# A minibinder against a YKOF-related protein: strand face and loop rim

This site asks a binder to cover exposed hydrophobic side chains while accommodating a tyrosine hydroxyl, backbone polar groups and a rim carrying both charges. Burying the first is generally favorable, but burying the others without partners has a cost. The target is a YKOF-related family protein from Candidatus Kryptonia, possibly a single domain of it. Nothing here has been assayed; the structures and all effects on binding are model predictions.

Target sequence: MAVALQISLYPLRQMDIIEPIDKVIDVFKSYGLETHVGSMSTLVYGDDEKVFKALQEAYAKASEFGEFVMVATLSNACPLPLKFDIK

Starting binder: GFEITIDRDDDGNVTIPIRYRYRRDGEDKVADLFNYAEKDDDDDFYDYDIVVYIGGEEVNSLTLHLGPLDDEDAIWLAMSIIRQAVAQ

Co-folded model of the target and the binder:
Amino acid sequence: MAVALQISLYPLRQMDIIEPIDKVIDVFKSYGLETHVGSMSTLVYGDDEKVFKALQEAYAKASEFGEFVMVATLSNACPLPLKFDIK
Amino acid sequence: GFEITIDRDDDGNVTIPIRYRYRRDGEDKVADLFNYAEKDDDDDFYDYDIVVYIGGEEVNSLTLHLGPLDDEDAIWLAMSIIRQAVAQ
């Protein structure tokens, strides 16, 4: 069953915020999920089991760098997949 | 450079205005972040309302519903958001 995820990561107490964000994005891509990277968030679309597994691994990956706030919005109310505009 | 203040009123509401002055492509730029955190009446969580402006235009806004952050974490959250917004 398909799921849409919007995810944002805000690392805390860290000078380099780009590397943790890039590593999280890499997790979603490693699952073969449709991934659209925006300026402040990443949109992920695909099979719900893969999306949830990737989210768990992304959380673990981000935790290797320290504390963060991660925001995830999930919906199964998405229409057929459409191309997302990159911000 | 960053200009950061934190103001907490008698009701526990918090504001953290941040101004970030930087240089990009030979131009001086200013990014402003306004963060307002208000305790939710229904629980011990706070609504962190955050808006980022670059060049006077809103480029990002969000509301986070989180438990109370100490002042340092709240400042780092705001700094993480504004730094990410200007990295593009």
């Amino acid at each position: 069953m398909a799921v849409a995820l919007q995810i944002s990561l805000y690392p805390l107490r860290q000078m380099d915020i780009i590397e943790p964000i890039d590593k999280v994005i890499d997790v979603f891509k490693s699952y073969g999920l449709e991934t659209h990277v925006g300026s402040m968030s990443t949109l992920v679309y695909g099979d719900d089991e893969k999306v949830f597994k990737a989210l768990q691994e992304a959380y673990a990956k981000a935790s290797e760098f320290g504390e963060f706030v991660m925001v995830a919005t999930l919906s199964n109310a998405c229409p057929l997949p459409l191309k997302f505009d990159i911000k | 450079g960053f200009e950061i203040t934190i103001d907490r009123d008698d009701d526990g509401n918090v504001t953290i205005p941040i101004r970030y002055r930087y240089r990009r492509d030979g131009e001086d730029k200013v990014a402003d972040l306004f963060n307002y955190a208000e305790k939710d009446d229904d629980d011990d969580f706070y609504d962190y309302d955050i808006v980022v402006y670059i060049g006077g235009e809103e480029v990002n806004s969000l509301t986070l519903h989180l438990g109370p952050l100490d002042d340092e974490d709240a400042i780092w959250l705001a700094m993480s958001i504004i730094r990410q917004a200007v990295a593009q």

The 88-residue binder lays its helix against the target's Tyr10, the loop from Leu12 to Met15, and Ile17 and Ile21. Its fifth strand meets the target's Met40, Tyr10 and Val69. Each step mutates the running best, initially this design.

## The charged rim and the helix face

Step 1. If V51T and D70S go ahead, the running best is predicted to be roughly matched as a binder, so it stays. Binder Val51 has no steady target contact, while Asp70 forms a salt bridge with target Arg13 that serine cannot keep. The tie suggests that this bridge is dispensable, though the variant's placement on the target is uncertain.

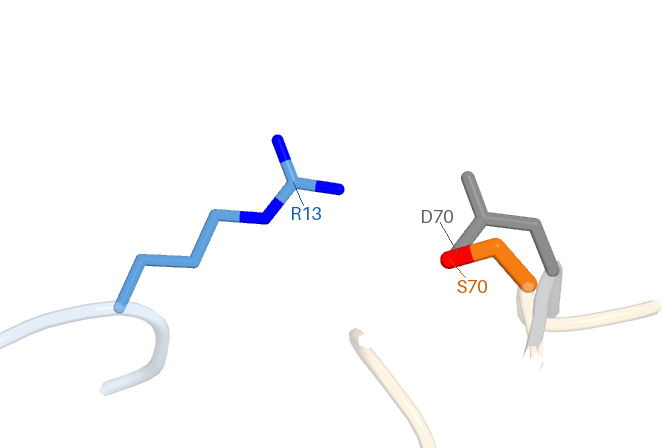
D70S beside target Arg13, with the old side chain gray, the new one orange and target residues blue. In every panel, a dashed line is a polar contact in that particular model; the text goes by what most predictions agree on, which may be fewer bonds.

Step 2. Together, D70A, L77I, S80Q and A85S likely make the binder looser than the running best. Besides removing the same bridge, they alter Leu77, which rests on target Tyr10, Leu12 and Val69, and Ser80, which touches Tyr10 and hydrogen-bonds to the Pro11 backbone. Binder Ala85 only grazes target Met40. Glutamine may crowd the serine's space, but no reliable complex emerges to show this.

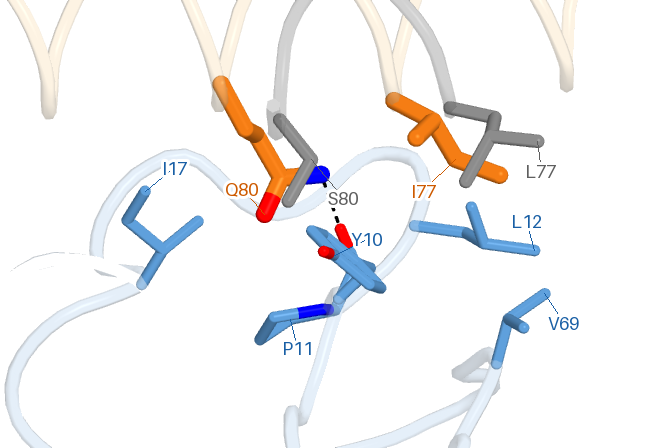
S80Q and L77I with target Tyr10, Pro11, Leu12, Ile17 and Val69.

Step 3. After L64Y, L66I and Q84M, the predicted affinity is lower. Binder Leu64 brushes target Val69 and Val71, and Leu66 lies against Val69. Binder Gln84 hydrogen-bonds to the target's Leu9 backbone and contacts Ile21 and Met40. Methionine cannot donate that bond, and tyrosine adds considerable bulk to the strand, but with the binding mode unresolved, neither can be singled out.

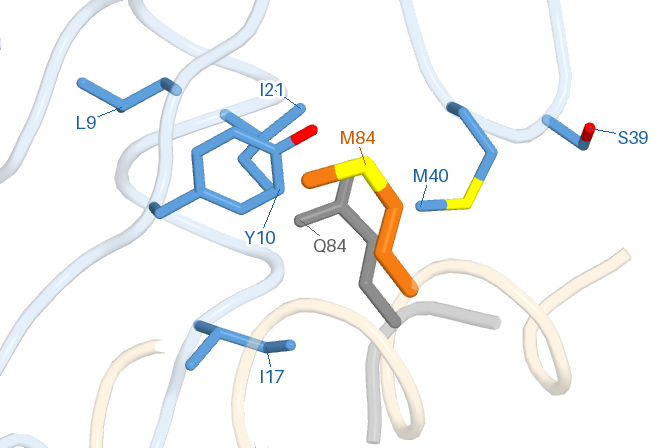
Q84M with target Leu9, Tyr10, Ile17, Ile21, Ser39 and Met40.

## Around the target's tyrosine

Step 4. If D47N, N60H, D70S and I81V go ahead, the running best is expected to be outperformed, and this variant replaces it. His60 keeps asparagine's contact with target Met40 and adds a hydrogen bond to Tyr10, a plausible source of the gain. The smaller Val81 still reaches Tyr10, Ser70 scarcely meets target Arg13, and position 47 stays off the interface. The gain comes despite losing the salt bridge and the contacts of binder Leu66 with Val69 and Leu77 with Leu12.

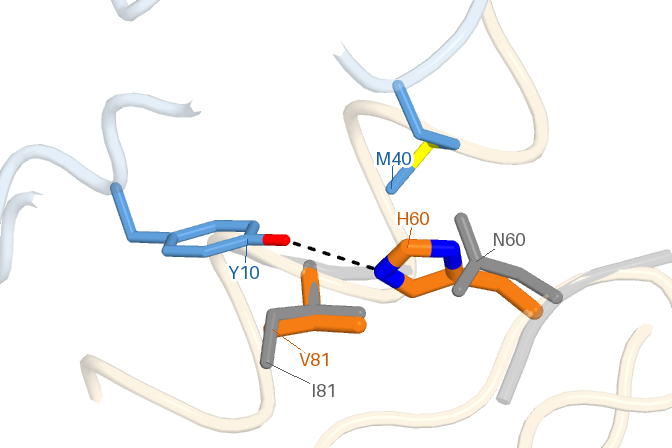
N60H and I81V with target Tyr10 and Met40.

Step 5. The set H60F, W76R, S80E and Q84E likely makes the binder far looser. Phenylalanine cannot make histidine's bond to target Tyr10. Binder Trp76, which spans the target loop from Leu12 to Met15, becomes a cation near Arg13. The glutamates replace side chains that bond to the target backbone, probably burying charge without partners. The variant finds no dependable placement.

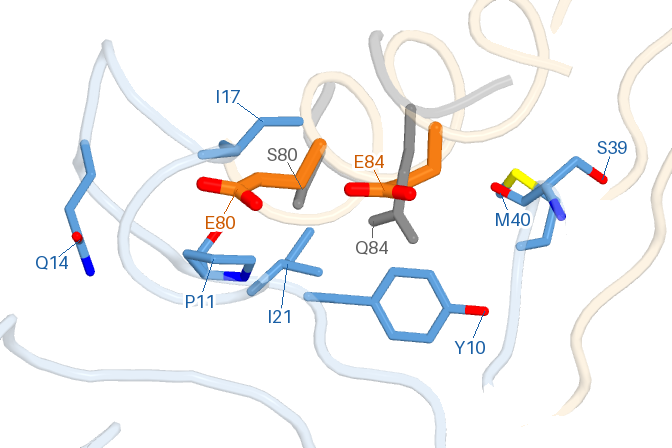
Q84E and S80E, overlaid on the earlier pose, with target Tyr10, Pro11, Gln14, Ile17, Ile21, Ser39 and Met40.

Step 6. After L62E and A87M, the computed affinity is higher, and both are carried forward. Glu62 lies against target Tyr10 as leucine did, and also hydrogen-bonds to it, while His60 gives up its own bond. Met87 reaches target Ile18, where alanine had no lasting contact. Binder Leu66 regains target Val69, and Gln88 loses a bond to the target's Ser39 backbone. Either the carboxylate partner for the hydroxyl or the wider hydrophobic cover could explain the gain.

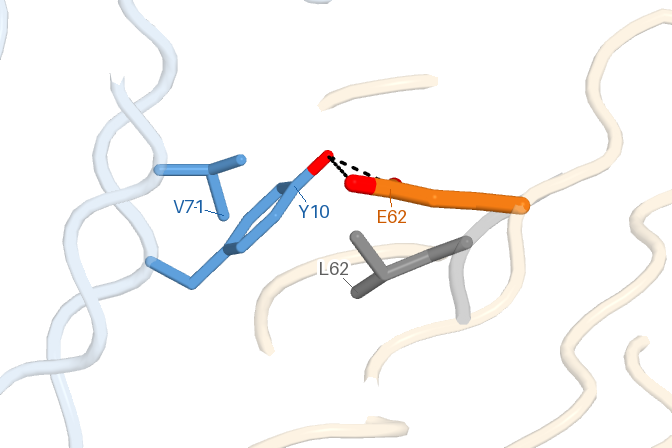
L62E with target Tyr10 and Val71.

## The helix flank and the neighboring strand

Step 7. If P17T and R83M go ahead, the running best is predicted to be surpassed, so the variant takes over. Binder position 17 is off the interface before and after. Arg83 touches target Met15 and bonds to its backbone; Met83 gives up that bond and lies against both Met15 and Ile17. Binder Met79 also picks up Met15, and Leu64 settles on target Val71. An uncharged chain plausibly suits this greasy patch, although P17T may contribute through the fold.

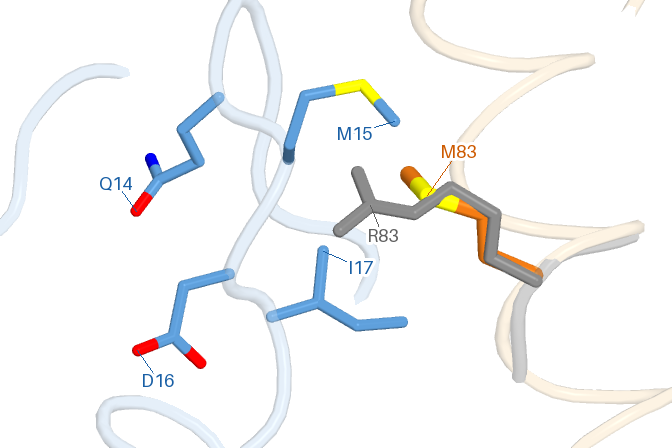
R83M with target Gln14, Met15, Asp16 and Ile17.

Step 8. Combining E62D, L66N, V81I and A85T likely loosens binding greatly, and leaves the pose in doubt. Aspartate may be too short to reproduce Glu62's bond to target Tyr10, and asparagine puts a polar group where Leu66 covers target Val69. Threonine adds bulk where Ala85 now sits against target Met40. Isoleucine at 81 contacted Tyr10 in the starting design, so it is a less obvious suspect.

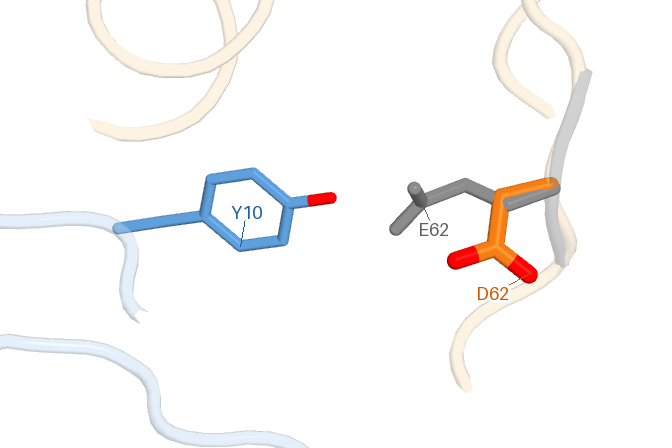
E62D, overlaid on the earlier pose, with target Tyr10.

Step 9. After F2Y, E72Y, L77I and Q84N, the modelled affinity is much lower. Binder Phe2 contacts target Met15, Glu72 pairs with Arg13, and Leu77 covers Tyr10 and Val69. Tyrosine at 72 forfeits the charge pair, and isoleucine branches close to the helix backbone. Asparagine may fall short of Gln84's contacts with target Leu9, Ile17, Ile21 and Met40. These remain inferences, since the new complex is poorly defined.

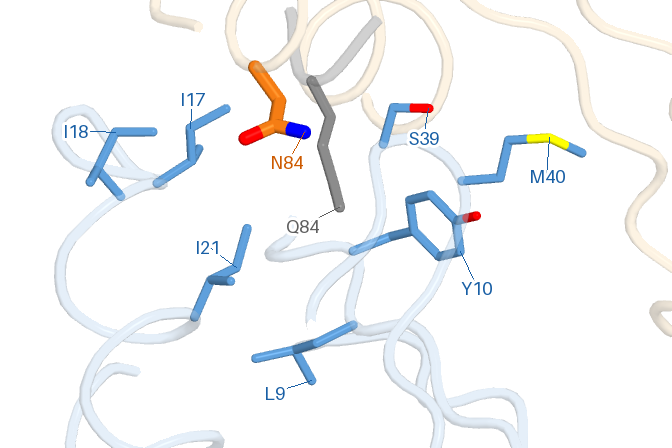
Q84N with target Leu9, Tyr10, Ile17, Ile18, Ile21, Ser39 and Met40.

## The binder's sheet and periphery

Step 10. If I6S, L64I and Q88N go ahead, the running best is expected to be beaten, and all three are kept. Ile64 retains leucine's contact with target Val71 and adds Tyr10. Branched side chains of this kind favor strands, so shape and backbone preference may both help. Position 6 stays away from the target, and Asn88 drops glutamine's contact with target Ser39. L64I is the likeliest contributor, but is not tested alone.

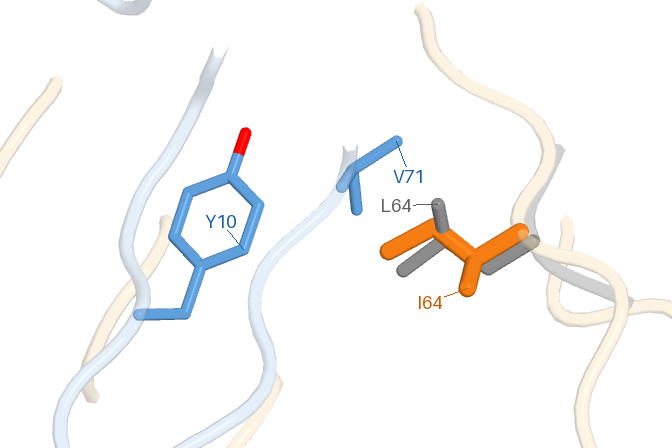
L64I with target Tyr10 and Val71.

Step 11. V14A with G55E likely makes the binder neither tighter nor looser, and the running best stands. Neither position, one in a binder strand and one in a loop, holds a steady target contact before or after, which fits the lack of change.

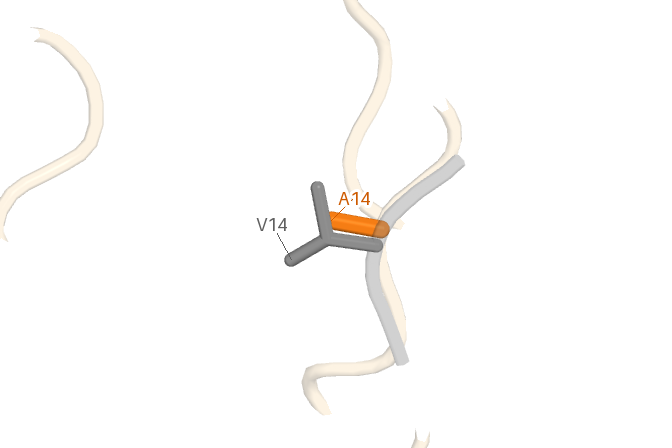
V14A, with no target residue near enough to draw.

## The helix from the arginine rim to the hydrophobic patch

Step 12. After E72L, L77M, V81T and A85L, the predicted affinity is far lower, with no trustworthy pose. Leucine at 72 cannot form the salt bridge to target Arg13. Methionine reshapes Leu77's contact with target Tyr10 and Val69, threonine brings a hydroxyl to Val81's contact with Tyr10, and leucine may not fit Ala85's space beside target Met40.

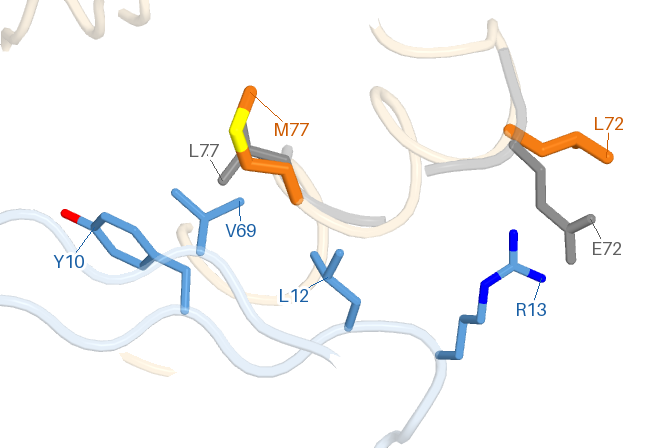
E72L and L77M, overlaid on the earlier pose, with target Tyr10, Leu12, Arg13 and Val69.

Step 13. If H60V, I64Y, S70W and M83S go ahead, the running best is predicted to remain much the better binder. Serine is too small to cover target Met15 and Ile17 as Met83 does, and valine shortens the side chain facing target Met40. Large rings replace Ile64, on target Tyr10 and Val71, and Ser70, at the fringe of Arg13. Both lost packing and crowding are plausible, as the variant has no clear docking position.

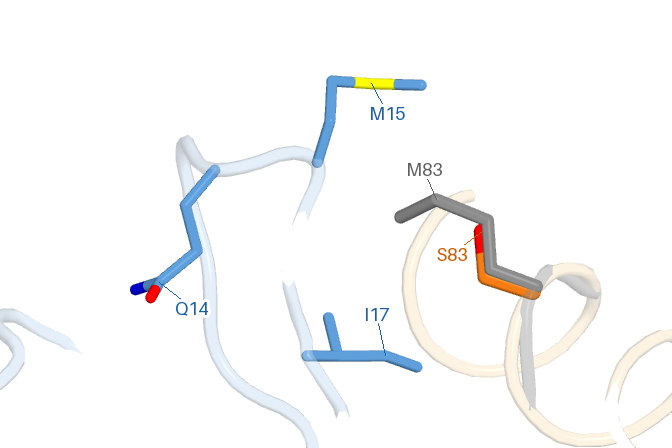
M83S, overlaid on the earlier pose, with target Gln14, Met15 and Ile17.

Step 14. E27R, Q84I and V86S likely leave binding about as tight, and are not adopted. Ile84 loses glutamine's bond to the target's Leu9 backbone but keeps Ile17, Ile21 and Met40 and adds Tyr10. Binder Ser80 gains packing against target Pro11, while positions 27 and 86 stay off the interface. Packing apparently compensates for the bond, so its loss alone is a weak explanation for steps 3, 5 and 9.

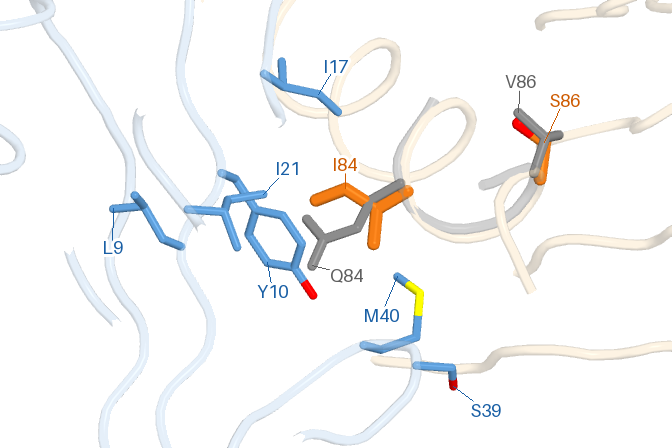
Q84I and V86S with target Leu9, Tyr10, Ile17, Ile21, Ser39 and Met40.

Step 15. After H60L and W76F, the computed affinity is much lower and the placement unreliable. Phenylalanine is aromatic, but may be too small to cover target Leu12, Arg13, Gln14 and Met15 as Trp76 does. Leucine also removes the polar ring beside target Met40, so the loss cannot be assigned to the tryptophan alone.

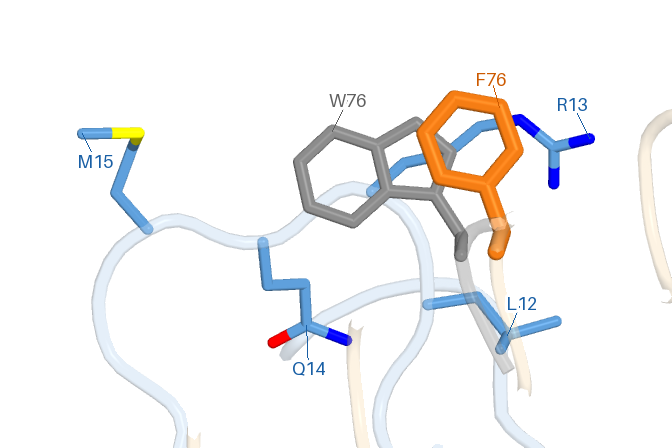
W76F with target Leu12, Arg13, Gln14 and Met15.

Step 16. If E72Q and V81Q go ahead, the running best is expected to stay far ahead. Gln72 keeps glutamate's size but lacks the charge that pairs with target Arg13. Gln81 places a longer, polar chain where valine meets target Tyr10. No convincing complex is obtained, and either change could be responsible.

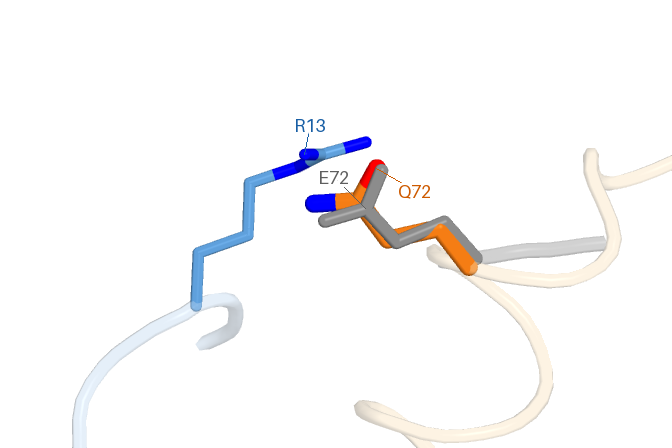
E72Q, overlaid on the earlier pose, with target Arg13.

## What the target wants

The best design overall comes from step 10 and carries the mutations of steps 4, 6, 7 and 10. It is predicted to bind far better than the start, with a confidently modelled interface.

Final binder: GFEITSDRDDDGNVTITIRYRYRRDGEDKVADLFNYAEKDDDDDFYNYDIVVYIGGEEVHSETIHLGPLSDEDAIWLAMSVIMQAVMN

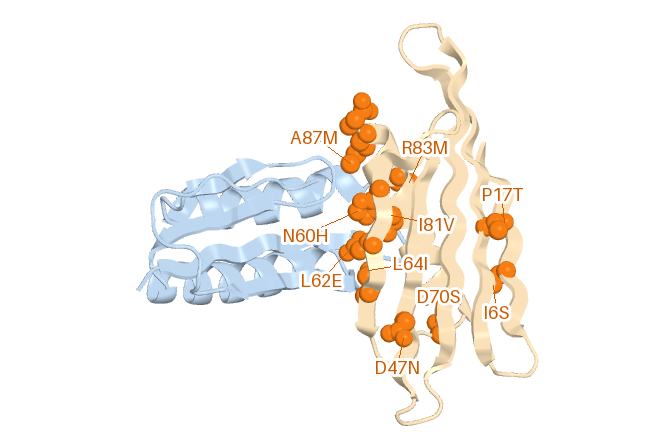
The final complex, with the target pale blue, the binder pale orange and side chains that differ from the start as orange spheres.

The predictions favor surrounding target Tyr10 with aliphatic side chains, binder Ile64, Leu77 and Val81, and giving its hydroxyl a partner such as Glu62. Binder Leu66 covers target Val69, while Met79, Met83 and Met87 spread over target Met15, Ile17 and Ile18. Along the target loop, they favor broad Trp76, small Ser80, and acidic Glu72 and Asp73 facing Arg13, although Asp73 also sits near target Glu67. The acid at binder position 70 appears expendable. Beside target Met40, the favored residues are His60, small Ala85, and glutamine or isoleucine at 84.

The predictions argue against tyrosine at binder position 64, purely hydrophobic residues at 60, polar residues at 81, larger ones at 80 or 85, and replacing Glu72, Trp76 or Leu77. Every one of these changes came with other mutations, so each is a caution drawn from combinations and has not been isolated as a cause.